# Side-chain chemistry of a minibinder against HybE

The site on HybE, a [NiFe]-hydrogenase assembly chaperone from Sedimenticola, mixes greasy methionines and prolines with polar side chains and exposed loop backbone. A binder has to cover the former without leaving the latter short of hydrogen bonds. The structures and binding outcomes described here all come from prediction, not experiment.

Target sequence: MTFPAFYSNSPAEQITQAFRQIEQNQMQGLPVCNELLTTEVIGLTRFNECWVGALITPWTLQLIMLPASAEAEQLEEGDHRAYEFPQGKVVFMTTENDALGPYQSCGLMSPLHSFESQEQIRQTATEVMELMFQPPAESEEKQSVQVAMPGRLDIDREAKSSEKKSGTRRDFLRGALK

Starting minibinder, 68 residues in three helices: STQEKLQYALEYINAAAVNPGKYVEKIVKIAKKVLELAEKDPDVDKELVEELRQKIKYYEIYIKRLNQ

Modelled complex:
Amino acid sequence: MTFPAFYSNSPAEQITQAFRQIEQNQMQGLPVCNELLTTEVIGLTRFNECWVGALITPWTLQLIMLPASAEAEQLEEGDHRAYEFPQGKVVFMTTENDALGPYQSCGLMSPLHSFESQEQIRQTATEVMELMFQPPAESEEKQSVQVAMPGRLDIDREAKSSEKKSGTRRDFLRGALK
Amino acid sequence: STQEKLQYALEYINAAAVNPGKYVEKIVKIAKKVLELAEKDPDVDKELVEELRQKIKYYEIYIKRLNQ
């Protein structure tokens, strides 16, 4: 029930505990889970008024972002917002957790059965975080440079061309997942 | 087009997985409708159709657990 309005210190342990509860209480034993993997937060760092990092769970790899100061934007569940990282635009969806409160998420990959060990996915998540904070190498001045991962959950809306403008999660991950 | 709907369904499943208890049941219902259309369309990418089918199967077992 209780969670702070923002996290002045790294919330990595709080994120880990919240998602291990989901892992243990909701997801354990399901075919969608890769039993070789466990919940782990990778590369959590400050970005603007937020903490952003990669979150590994047995069933998904996602980016997660939590407020780091009182100046962080107020979050409404279900909202989608784009943020400009050095590599490009990333779209996050606002969702919630009883232990963390409202937070933002960008789903990268699910399921994770192609990973054969925790070390393998940890390395991938590390590379994702490194890539996200690198500017695009050769094209930054000559063309619009963005890798945006659409995160649309407006399921009452048919697939529309509005997601065509941004890159896909596969393009961003392809560089890191090779 | 059906190919575009197929691509969106795959992306929506990835997005739903971030909070499965909240989103997966609704997204899987939409994905099943897209799968039905895609299985009838000879022009769609067959590898994506199989990918969608497998993702739906994984989450159907989760949805069954939620409804117990």
């Amino acid at each position: 029930m209780t969670f702070p309005a923002f996290y002045s210190n790294s919330p990595a342990e709080q994120i880990t505990q919240a998602f291990r509860q989901i892992e243990q209480n909701q997801m354990q034993g399901l075919p969608v889970c890769n039993e070789l993997l466990t919940t782990e937060v990778i590369g959590l760092t400050r970005f603007n008024e937020c903490w952003v990092g990669a979150l590994i769970t047995p069933w998904t790899l996602q980016l997660i972002m939590l407020p780091a100061s009182a100046e962080a934007e107020q979050l409404e569940e279900g909202d989608h917002r784009a943020y400009e990282f050095p590599q490009g635009k990333v779209v996050f969806m606002t969702t919630e957790n009883d232990a963390l409160g409202p937070y933002q998420s960008c789903g990268l990959m699910s399921p994770l059965h192609s990973f054969e060990s925790q070390e393998q996915i940890r390395q991938t998540a590390t590379e994702v975080m490194e890539l996200m904070f690198q500017p695009p190498a050769e094209s930054e001045e000559k063309q619009s440079v963005q890798v945006a991962m659409p995160g649309r959950l407006d399921i009452d809306r048919e697939a529309k061309s509005s997601e065509k403008k941004s890159g896909t999660r596969r393009d961003f991950l392809r560089g890191a997942l090779k | 087009s059906t190919q575009e709907k197929l691509q969106y369904a795959l992306e929506y499943i990835n997005a739903a997985a971030v909070n499965p208890g909240k989103y997966v049941e609704k997204i899987v219902k939409i994905a099943k409708k897209v799968l039905e259309l895609a299985e009838k369309d000879p022009d769609v990418d067959k590898e994506l159709v199989e990918e969608l089918r497998q993702k739906i199967k994984y989450y159907e077992i989760y949805i069954k657990r939620l409804n117990q």

Each variant is made from the running best, initially this design, and compared with it.

## 1. N19R

Binder Asn19, in the loop after helix 1, hydrogen-bonds to target Thr95 and the backbone of Glu96. With arginine, the variant ranks far worse. No reliable complex emerges, probably because the long side chain cannot reproduce those close bonds.

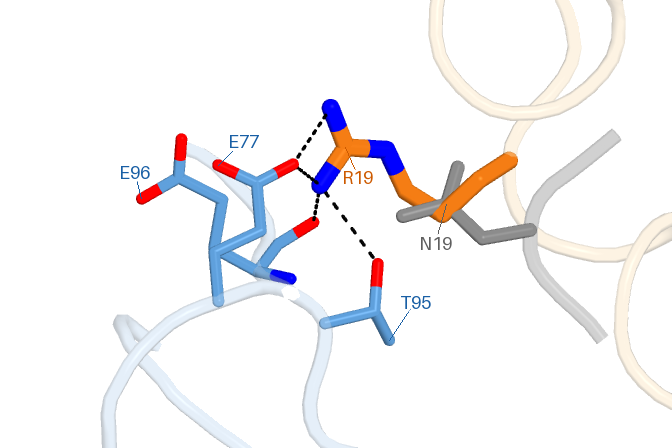
N19R near target Glu77, Thr95 and Glu96, with the old side chain gray, the new one orange and target residues blue. Dashes in these pictures mark polar contacts in a single prediction; only those that persist from model to model count as bonds in the text.

## 2. L48A+Y58N+R65A

In binder helix 3, Leu48 has no steady partner, Tyr58 lies against target Pro31, Val32, Pro111 and His113, and Arg65 touches target Leu30 and bonds to the backbone of Gln26 and Gln28. The predicted loss is large, and the binder's placement becomes uncertain. Removing two well-connected side chains is the likely cause, though their shares cannot be separated.

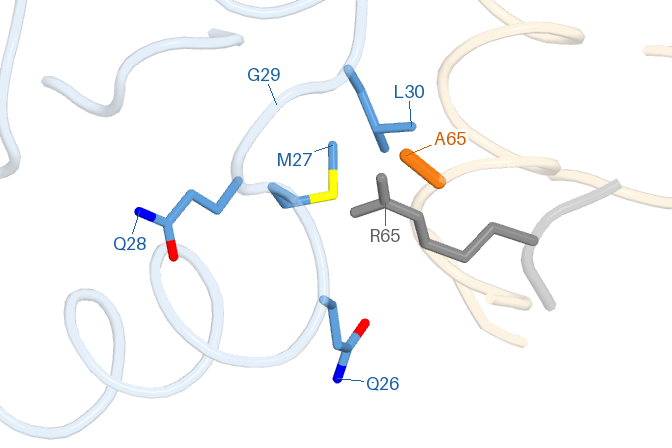
R65A, laid onto the earlier pose, near target Gln26, Gln28 and Leu30.

## 3. A17I

Ala17 in binder helix 1 hydrogen-bonds through its backbone to target Trp59. Computed binding goes down sharply with isoleucine. There is no dependable pose, suggesting that a branched side chain lacks room where the backbone comes so close.

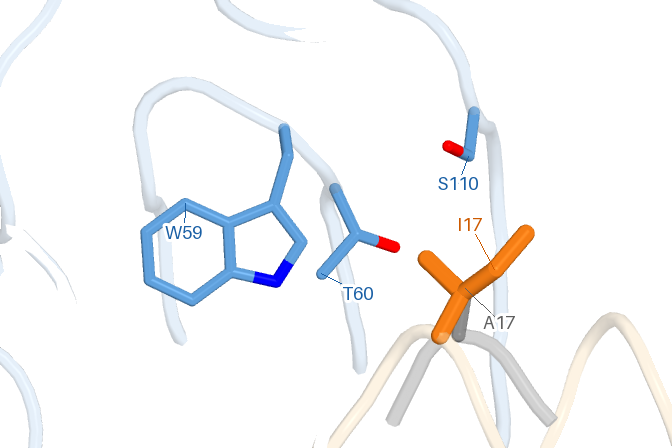
A17I beside target Trp59, Thr60 and Ser110.

## 4. K26R

Lys26 in binder helix 2 has no lasting contact with the target. Arginine brings a large predicted gain and is carried forward. It only grazes target Pro150 and Leu153, which hardly explains the result. The benefit may be indirect: binder Tyr12 now meets target Ile155 and Glu158, and binder Ala15 meets target Ala148, although other contacts lapse.

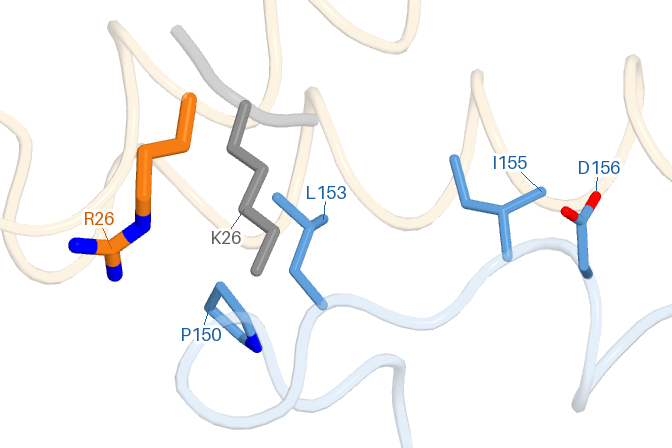
K26R near target Pro150, Leu153 and Ile155.

## 5. N14G

In the running best, Asn14 of binder helix 1 just brushes target Ser110 and Pro111. The variant comes out far behind in the prediction. Glycine makes no steady contact, and binder Tyr8 loses target Glu158 and Ala159, so added flexibility may unsettle the helix.

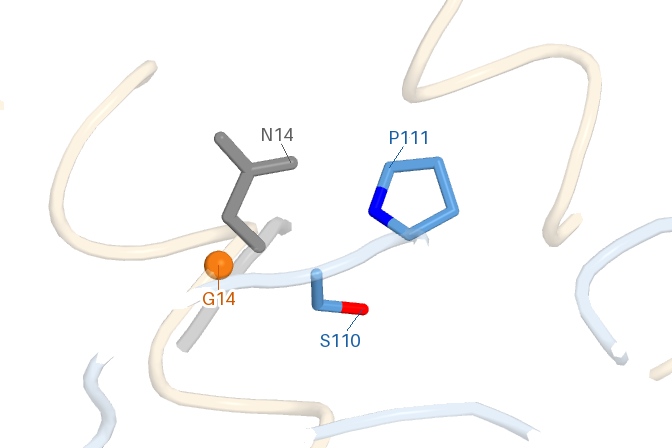
N14G beside target Ser110 and Pro111.

## 6. Y23L

Tyr23 in binder helix 2 rests against target Met93, Thr95, Pro150 and Gly151, and hydrogen-bonds to Thr95. Leucine ranks far worse, leaving the binder without a trustworthy placement. This partly polar patch plausibly suits a broad ring bearing a hydroxyl.

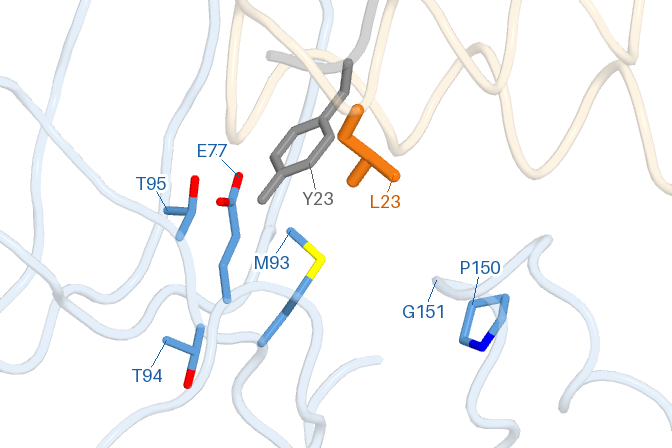
Y23L among target Met93, Thr95, Pro150 and Gly151.

## 7. V18T+I30V+Y62M

Each binder helix receives a change. Val18 contacts target Gln62, Ile30 touches target Leu153 and Ile155, and Tyr62 covers target Met27 and Leu30 while bonding to Gln26. Together the changes give a large predicted loss. Thr18 keeps target Gln62, Val30 keeps only Ile155, and Met62 meets Met27 and Val32. Burying a hydroxyl at position 18 could be costly, but no change is isolated.

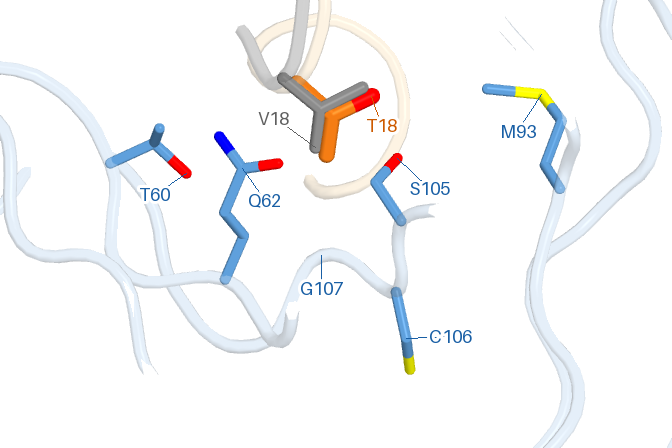
V18T near target Thr60, Gln62 and Ser105.

## 8. N19L

Binder Asn19, still bonded to target Thr95 and Glu96, becomes a nonpolar residue of similar size. Computed binding falls steeply, and no convincing pose remains. Since arginine also loses, this loop position appears to need both compactness and hydrogen bonding.

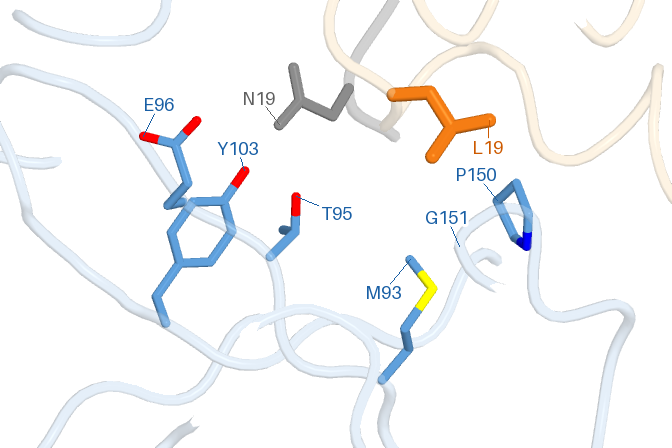
N19L, laid onto the earlier pose, near target Thr95 and Glu96.

## 9. Y62V

Tyr62 in binder helix 3 lies on target Gln26, Met27 and Leu30, with a hydrogen bond to Gln26. Valine ranks better, and this variant becomes the running best. Val62 gives up the bond and nestles against target Met27, Leu30 and Val32, while binder Asn14 gains target Leu108 and Met109. A compact aliphatic group may seat the helix more comfortably on this greasy patch.

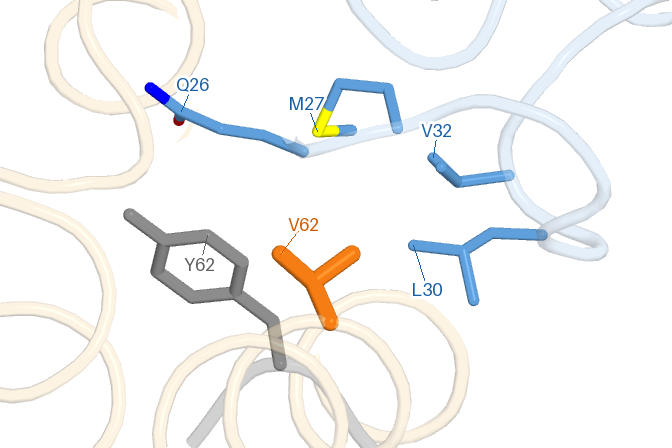
Y62V against target Gln26, Met27, Leu30 and Val32.

## 10. Y8Q+Y12N+I61N

Binder Tyr8 and Tyr12 in helix 1 currently lack steady partners, while Ile61 in helix 3 touches target Pro31. The variant ranks far worse and cannot be placed reliably. The old contacts explain little of this, but asparagine is a poor helix former and may weaken both helices.

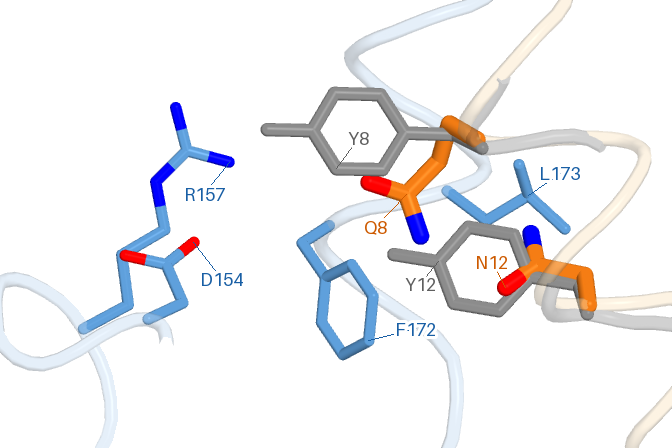
Y8Q+Y12N, laid onto the earlier pose, near target Asp154, Arg157, Phe172 and Leu173.

## 11. I27A+L48D+K55L

Binder Ile27 (helix 2) and Leu48 (helix 3) make no steady target contact, whereas Lys55 (helix 3) bonds to the backbone of target Ser110. Computed binding goes down. Leu55 trades that bond for contact with target Pro111, and binder Gly21 loses its backbone bond to target Gln26. Either the missing bonds or disturbed packing within the binder could be responsible.

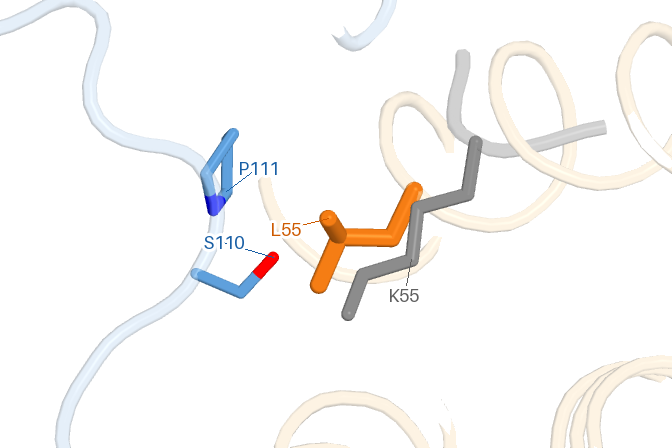
K55L beside target Ser110 and Pro111.

## 12. I61A

Binder Ile61 leans on target Pro31 from helix 3. Shortening it puts the variant behind in the prediction. Ala61 only skims target Leu30 and Pro31, and binder Gly21 again loses its bond. Reduced cover of the proline may matter in this pose, despite new contacts with target Pro150 elsewhere.

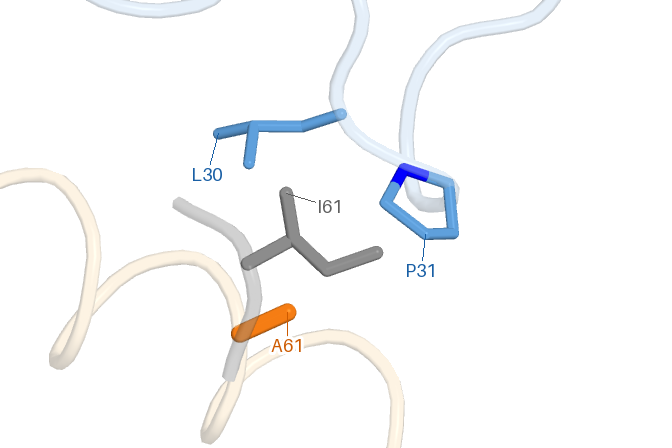
I61A beside target Leu30 and Pro31.

## 13. I30L+K55L+Y59W

Binder Ile30 now has no steady partner, Lys55 bonds to the backbone of target Ser110, and Tyr59 in helix 3 bonds to that serine and touches target Val32. The result is a predicted loss. Binder Leu30 reaches target Leu153 and Ile155, Leu55 meets target Pro111, and the new tryptophan keeps Val32. Both bonds to Ser110 vanish, and the added nonpolar contact may not repay them.

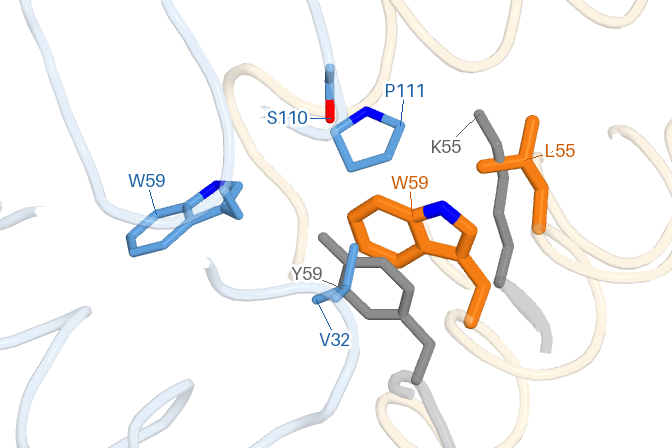
Y59W+K55L near target Val32, Trp59, Ser110 and Pro111.

## 14. V24A+R26K+I61A

Binder Val24 and Arg26 in helix 2 have no steady target contact at this stage, and Ile61 touches target Pro31. The combination comes out ahead in the prediction, and all three changes are kept. Ala24 has no steady partner, Lys26 meets target Gly151, and Ala61 skims target Leu30 and Pro31. The pose shifts, adding bonds from binder Asn14 to target Gln62 and Gly107.

I61A alone ranks worse, and R26K reverses an earlier gain, so these effects seem to depend on context. A smaller residue 24 may let the helices resettle, but no variant tests it alone.

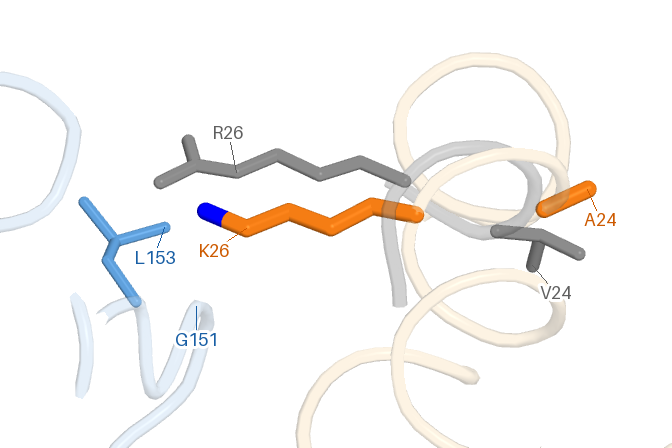
R26K+V24A, with the old binder laid onto the new pose, near target Gly151 and Leu153.

## 15. V18N

Val18, at the end of binder helix 1, now sits among target Phe19, Gln62, Tyr103 and Ser105. Asparagine ranks worse. It keeps Gln62 and bonds to Ser105 but leaves both aromatic rings, and the pose shifts, costing binder Asn14 its bonds to target Gly107 and Ser110. The pocket seems to prefer a nonpolar group, consistent with the variant containing V18T.

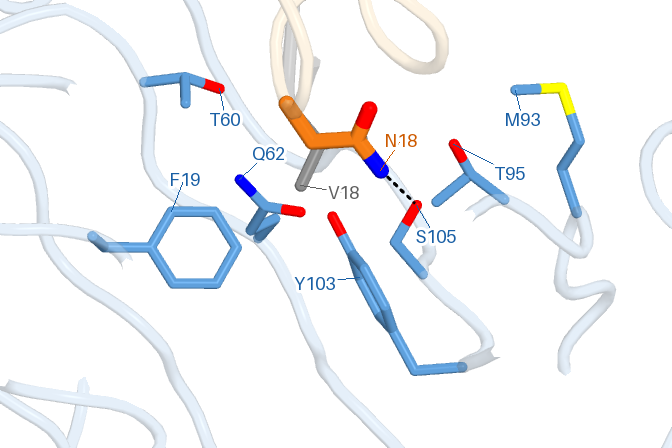
V18N among target Phe19, Gln62, Tyr103 and Ser105.

## 16. Y12L

Tyr12 in binder helix 1 now lies against target Pro150. Computed binding goes down with leucine. Leu12 finds no steady partner, and although binder Lys5 gains a salt bridge to target Asp156, Asn14 loses its bonds to target Gln62 and Gly107. An aromatic ring against proline may help hold helix 1 in position.

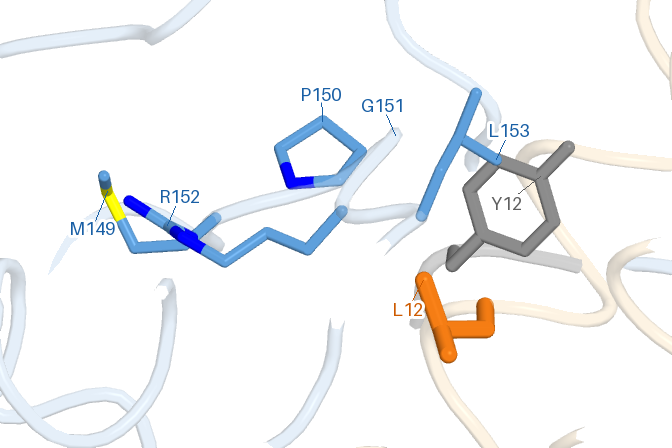
Y12L near target Met149, Pro150 and Gly151.

## What HybE wants from a binder

The overall best is variant 14, which differs from the start by V24A+I61A+Y62V. It ranks far better than the start, and its interface is predicted with confidence.

Final sequence: STQEKLQYALEYINAAAVNPGKYAEKIVKIAKKVLELAEKDPDVDKELVEELRQKIKYYEAVIKRLNQ

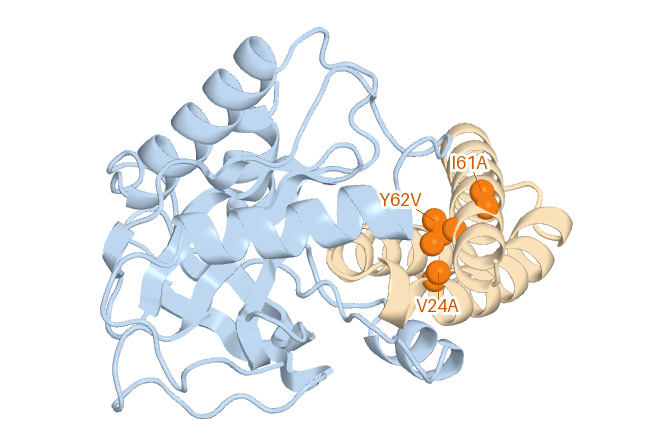
The final complex, with the target pale blue, the binder pale orange and side chains that differ from the start as orange spheres.

The predictions favor a close fit around the end of binder helix 1: Asn14 bonding to target backbone, a small Ala17, a nonpolar Val18, and the short amide of Asn19 facing target Thr95 and Glu96. Tyrosine is preferred to leucine at binder positions 12 and 23.

On helix 3, they favor a compact Val62 against target Met27 and Leu30. Keeping binder Lys55, Tyr58 and Arg65 also looks useful, though that evidence comes from combined changes. Preferences at positions 26 and 61 appear to vary with context.

The changes to avoid, by these predictions, are glycine at 14, bulk at 17, polar groups at 18, long or greasy side chains at 19, and trading hydrogen bonds to target Ser110 for nonpolar contact.